# Nanobody replacements against a heavy-metal-associated domain

The target is a heavy-metal-associated domain-containing protein from a Chloroflexota bacterium.

Target sequence: MAATSTLTRTAPDISCEHCANAITGALTAIDGVAAVSVDVDEKRVDVEYDAAATTDEQIDAVLEEEGYPPLR

Starting nanobody, numbered sequentially along the chain: EVQLLESGGGEVQPGGSLRLSCAASGFALRNYEMSWYRQAPGKQREWVSTIDLDGSIYYAESVKGRFTISRDNAKNTLYLQMSSLRAEDTAVYYCATFTQRKSGSRLTVRLGYWGQGTLVTVKP

All structures and binding effects described here are computational predictions, not measurements.

## 1. Val109 to Pro

Q: Binder Val109, in CDR3, rests against target Thr24 and Thr28 and forms a backbone hydrogen bond with target Val36. Is the Pro variant predicted to bind more poorly than the starting design?

A: Yes, far more poorly, so the starting design remains the template, the best design so far. No reliable bound pose emerges. Proline lacks an amide hydrogen and restricts the backbone, which probably disrupts pairing with the target strand.

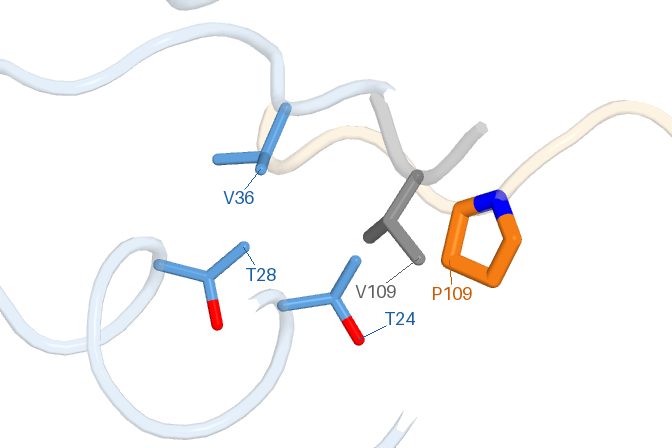
Val109 to Pro, overlaid on the earlier pose, with the old side chain gray, the new one orange and target Thr24, Thr28 and Val36 blue. Each close-up shows one of several predicted models, with close polar atoms joined by dashes; the description keeps to bonds found in a majority of the models.

## 2. Arg30 to Ser

Q: Binder Arg30, in CDR1, has no stable contact with the target. Should I prioritize replacing it with Ser?

A: Yes, predicted binding rises, and this variant becomes the template. Ser30 makes no stable contact either, so direct interactions do not explain the gain.

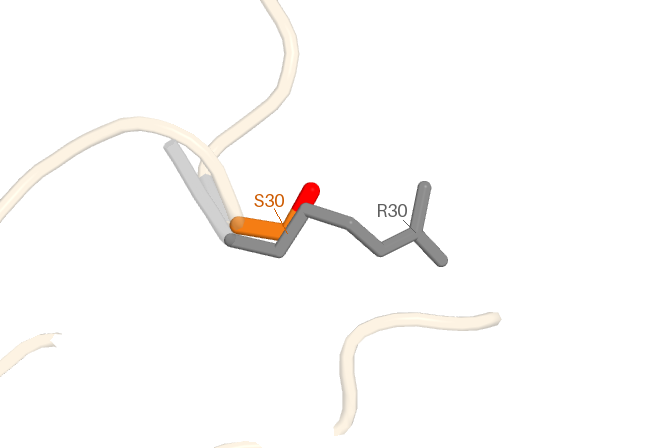
Arg30 to Ser, with the old binder overlaid on the new pose and no target residue close enough to draw.

## 3. Ile57 to Thr

Q: Binder Ile57, in CDR2, does not consistently touch the target. Does the Thr variant lose or gain predicted affinity?

A: Neither, and the template keeps Ile57. Threonine also stays off the target, so its added polarity probably matters little.

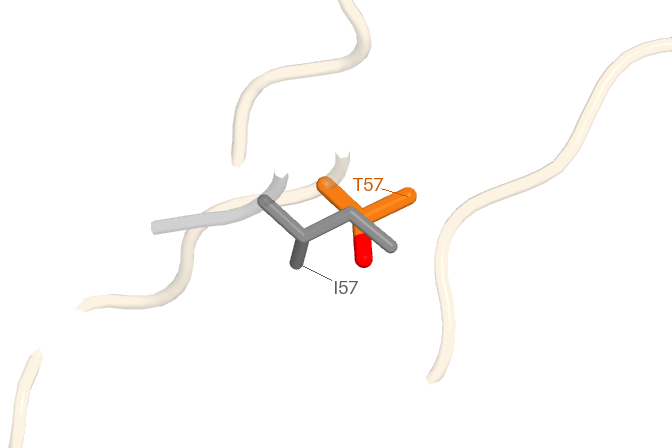
Ile57 to Thr, with no target residue close enough to draw.

## 4. Leu53 to Ile

Q: Binder Leu53, also in CDR2, has no lasting target contact. Is the Ile variant predicted to be a poorer binder than the template?

A: Yes, a poorer one, so Leu53 stays. Ile53 finds no target partner, although binder Phe98 now meets target Thr28. These contacts do not account for the loss.

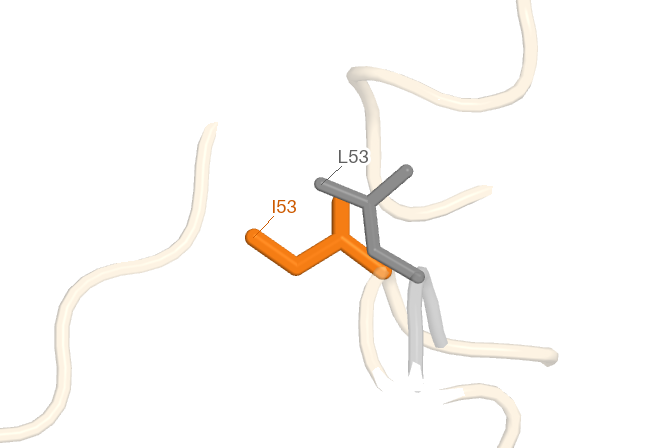
Leu53 to Ile, with no target residue in range.

## 5. Ser105 to Gly

Q: Binder Ser105, in CDR3, hydrogen-bonds to target Asp39 and Asp41, lies against the latter, and pairs backbones with target Val40. Does the Gly replacement deserve priority?

A: Not particularly: predicted binding is about unchanged, and Ser105 stays. Glycine gives up the aspartate contacts but keeps the backbone bond, suggesting that the main chain matters most here.

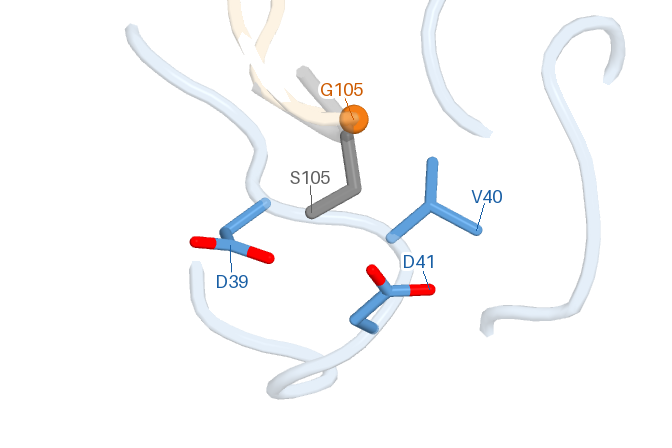
Ser105 to Gly, with target Asp39, Val40 and Asp41.

## 6. Tyr58 to Phe

Q: In the template, CDR2 residue Tyr58 touches and hydrogen-bonds to target Asn21. Could you tell me whether the Phe variant loses or gains predicted affinity?

A: Neither, so Tyr58 remains. Phenylalanine loses the hydrogen bond but still leans on target Asn21, so the hydroxyl appears dispensable.

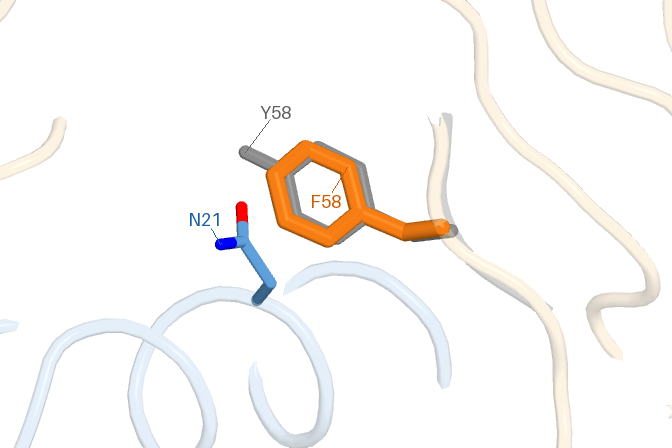
Tyr58 to Phe, with target Asn21.

## 7. Arg110 to Ser

Q: Binder Arg110, in CDR3, lies against target Ala35 and forms a salt bridge with target Glu48. Is the Ser variant expected to bind more poorly?

A: Yes, and the template keeps Arg110. Serine only grazes target Ala34 and Ala35. A short, neutral side chain cannot bridge to the glutamate and covers less of the strand, which likely explains the loss.

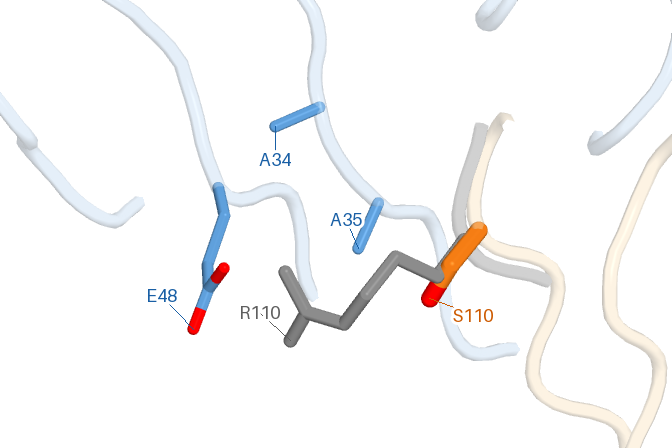
Arg110 to Ser, with target Ala34, Ala35 and Glu48.

## 8. Ser103 to Thr

Q: Binder Ser103 sits in CDR3 without a stable target contact. Should I prioritize the Thr variant when choosing binders to make?

A: There is no particular reason to, as predicted binding is similar, and Ser103 stays. Threonine does not engage the target either. A hydrogen bond from binder Gln44 to target Gln58 disappears at no evident cost.

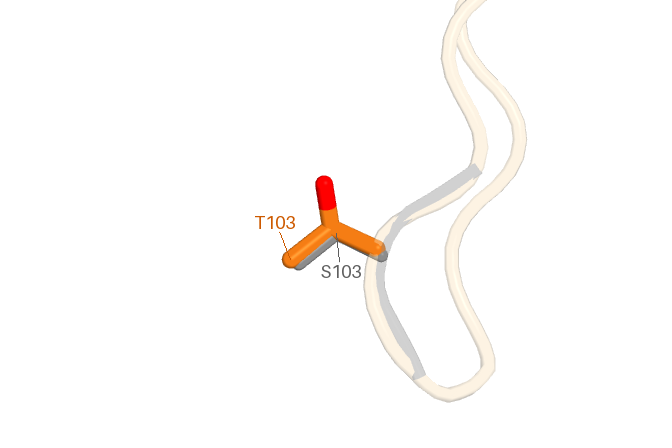
Ser103 to Thr, with no target residue near enough to show.

## 9. Gly112 to Leu

Q: Binder Gly112, late in CDR3, makes no consistent target contact. Does replacing it with Leu lower or raise predicted affinity?

A: It raises it, and Leu112 joins Ser30 in the template. The leucine has no stable target contact itself. Elsewhere, binder Tyr58 now meets target His18, binder Phe98 takes over from binder Leu111 against target Thr28, and binder Gln44 loses its bond to target Gln58. Replacing a flexible glycine may help indirectly by settling the loop.

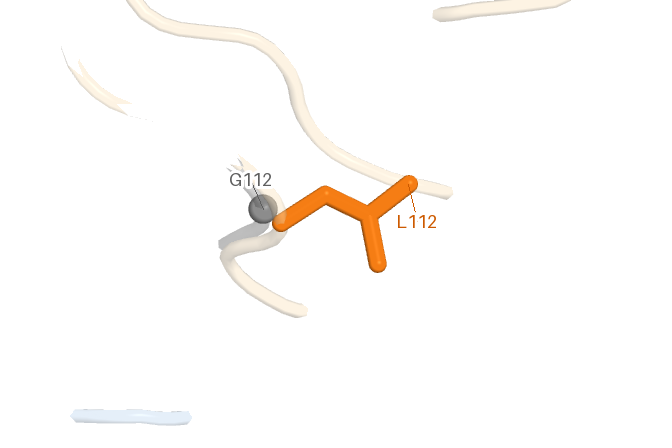
Gly112 to Leu, with no target residue in range.

## 10. Glu33 to Leu

Q: Binder Glu33, in CDR1, only brushes target Asn21. Is the Leu variant predicted to be a poorer binder?

A: No, a better one, and it becomes the template. Leucine likewise just skims target Asn21. Binder Ser105 gains a hydrogen bond to the backbone of target Asp41, while binder Leu107 leaves target Thr24. Removing a charge with no target partner may make the interface edge easier to bury, but the contacts do not establish this.

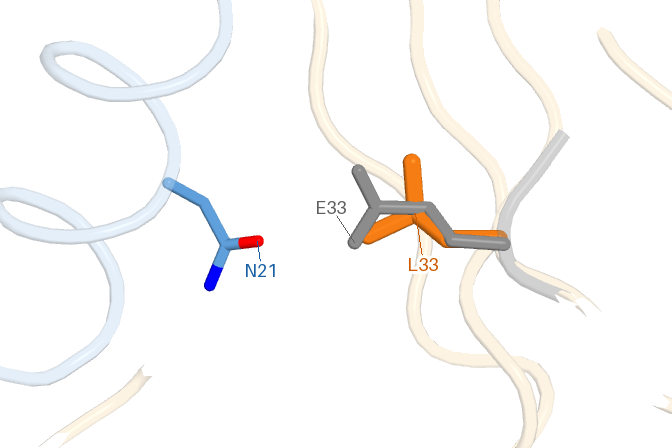
Glu33 to Leu, with target Asn21.

## 11. Tyr58 to Arg

Q: Binder Tyr58 now rests against target His18 and Asn21 and hydrogen-bonds to the latter. Should I prioritize an Arg replacement?

A: No, deprioritize it: predicted binding falls, and Tyr58 stays. Arginine retains only the packing against target Asn21. Binder Trp47 leaves target Ala22 and binder Ser105 loses its bond to the target Asp41 backbone, although binder Leu107 regains target Thr24. A flexible, positive side chain may fit poorly against this target helix.

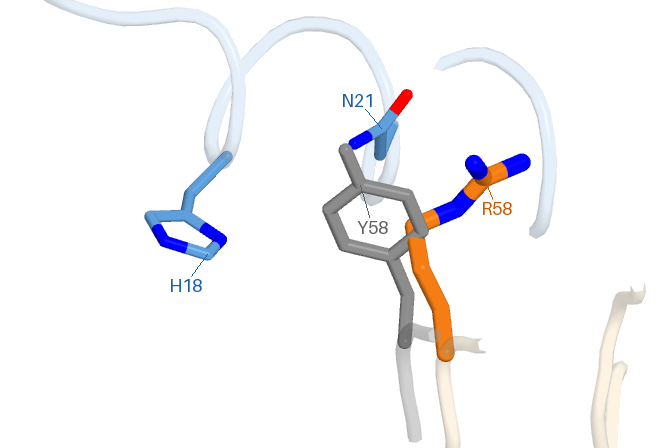
Tyr58 to Arg, with target His18 and Asn21.

## 12. Tyr58 to Glu

Q: With binder Tyr58 still engaging target His18 and Asn21, does the Glu variant lose or gain predicted affinity?

A: Neither, so the template stands. Glutamate touches both residues and hydrogen-bonds to the histidine instead of the asparagine. Binder Ser105 loses its bond to the target Asp41 backbone, and binder Leu107 leaves target Asn21. An aromatic ring seems unnecessary if contact with the helix is preserved.

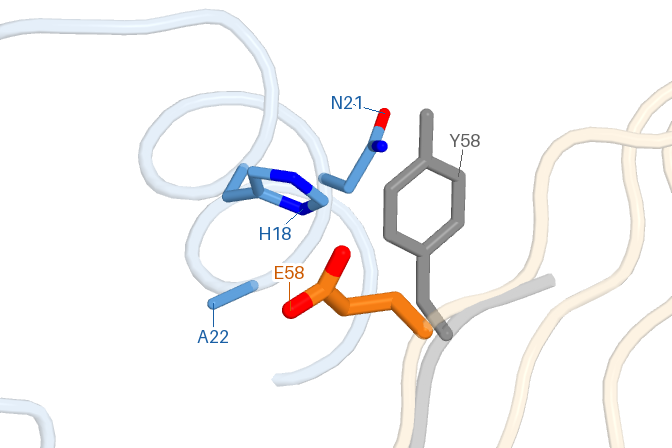
Tyr58 to Glu, with target His18, Asn21 and Ala22.

## 13. Thr99 to Asp

Q: Binder Thr99, in CDR3, has no regular partner on the target. Is the Asp variant modelled as a poorer binder?

A: No, an equivalent one, and Thr99 stays. Aspartate also finds no partner, so its charge probably has little influence on the interface.

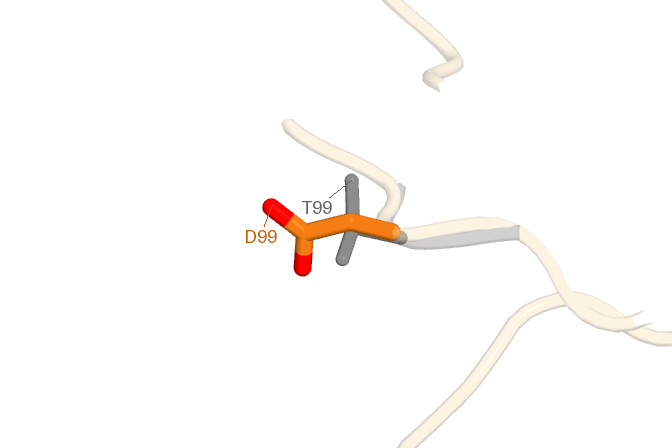
Thr99 to Asp, with no target residue near enough to show.

## 14. Tyr58 to Phe

Q: The template now carries Leu33 and Leu112, and its Tyr58 contacts target His18 as well as Asn21. Is Phe58 worth prioritizing in this setting?

A: Not especially: predicted binding is again about unchanged, and Tyr58 remains. The ring lies against target Glu17, His18 and Asn21 without a hydrogen bond, suggesting that packing is enough.

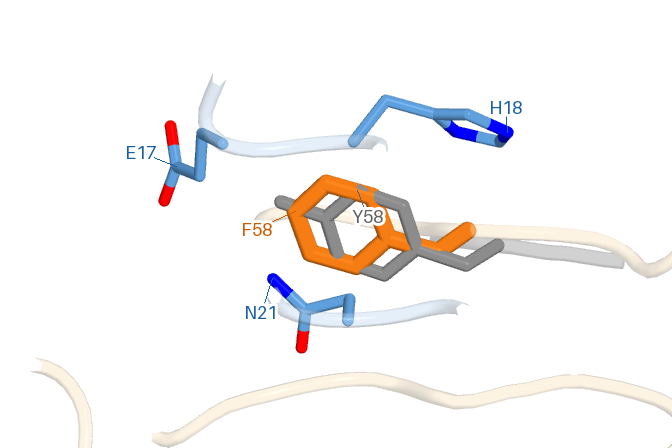
Tyr58 to Phe, with target Glu17, His18 and Asn21.

## 15. Phe98 to Asn

Q: Binder Phe98, in CDR3, sits against target Thr28. Is the Asn variant expected to lose or gain affinity?

A: Neither, and Phe98 stays. Asparagine has no lasting target contact. Binder Arg45 loses its salt bridge to target Asp31 and binder Ser105 its bond to the target Asp41 backbone, while binder Leu107 regains target Thr24. The lost contacts may be minor, or offset by the recovered packing.

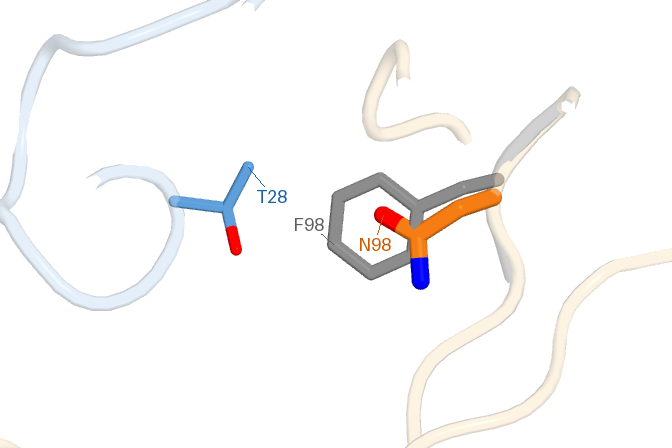
Phe98 to Asn, with target Thr28.

## 16. Val109 to Tyr

Q: Binder Val109 now touches target Thr24 and pairs backbones with target Val36. Is the Tyr variant predicted to bind more poorly?

A: Yes, so Val109 stays. Tyrosine keeps both interactions, but binder Trp47 leaves target Ala22 and binder Ser105 loses its hydrogen bonds to target Asp41, while binder Leu107 reaches target Glu17. The bulky ring probably nudges the rest of the interface out of place.

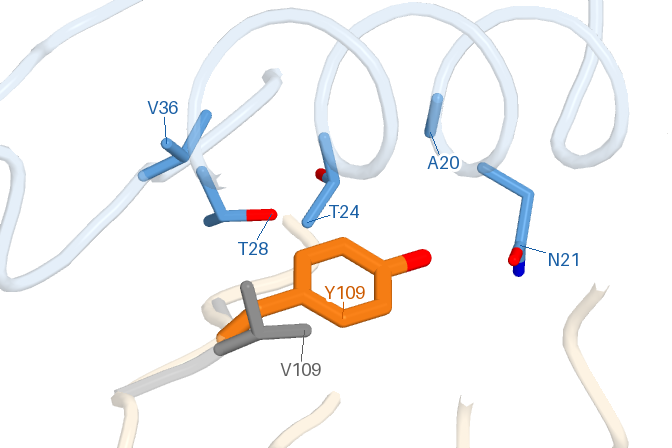
Val109 to Tyr, with target Ala20, Asn21, Thr24, Thr28 and Val36.

## 17. Leu107 to Trp

Q: Binder Leu107, in CDR3, nestles against target Ala20 and Asn21 and pairs backbones with target Val38. Should I prioritize the Trp variant?

A: No, predicted binding falls, and Leu107 stays. Tryptophan keeps these contacts and adds target Glu17. However, binder Trp47 leaves target Ala22, binder Tyr58 loses its bond to target Asn21, and binder Ser105 loses its bond to the target Asp41 backbone. Accommodating the larger side chain seems to cost more than it brings.

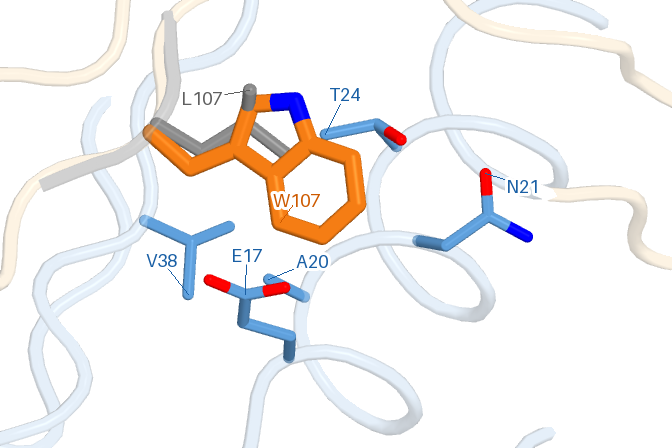
Leu107 to Trp, with target Glu17, Ala20, Asn21, Thr24 and Val38.

## What this target wants from a binder

The best design combines Arg30 to Ser, Glu33 to Leu and Gly112 to Leu. It is predicted to bind far better than the start, with a confidently modelled interface.

Final sequence: EVQLLESGGGEVQPGGSLRLSCAASGFALSNYLMSWYRQAPGKQREWVSTIDLDGSIYYAESVKGRFTISRDNAKNTLYLQMSSLRAEDTAVYYCATFTQRKSGSRLTVRLLYWGQGTLVTVKP

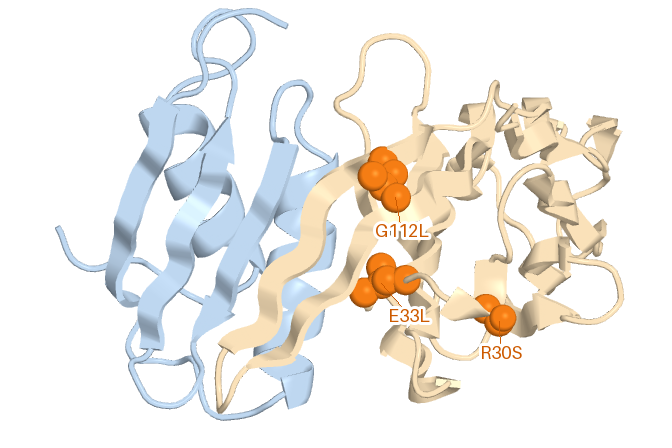
The final complex, with the target pale blue, the binder pale orange and side chains that differ from the start as orange spheres.

The predictions favor a CDR3 that runs along a target strand, with binder residues 105, 107, 109 and 111 making backbone bonds to target Val40, Val38, Val36 and Ala34, respectively. Moderately sized aliphatic side chains, binder Leu107 and Val109, suit the neighboring target helix, while position 105 accepts Ser or Gly.

Positive side chains complement the target's acids: binder Lys102 pairs with target Glu17, binder Arg106 with target Asp39 and Asp46, and binder Arg110 with target Glu48, though only the last is tested by replacement. Framework Tyr37 and Trp47 also lie against the target helix, where binder position 58 accepts Tyr, Phe or Glu.

The predictions also favor binder Ser30, Leu33 and Leu112, although these have little or no direct target contact. They argue against proline at binder position 109 above all, and against large aromatics at 107 or 109, Ser at 110, Arg at 58 and Ile at 53.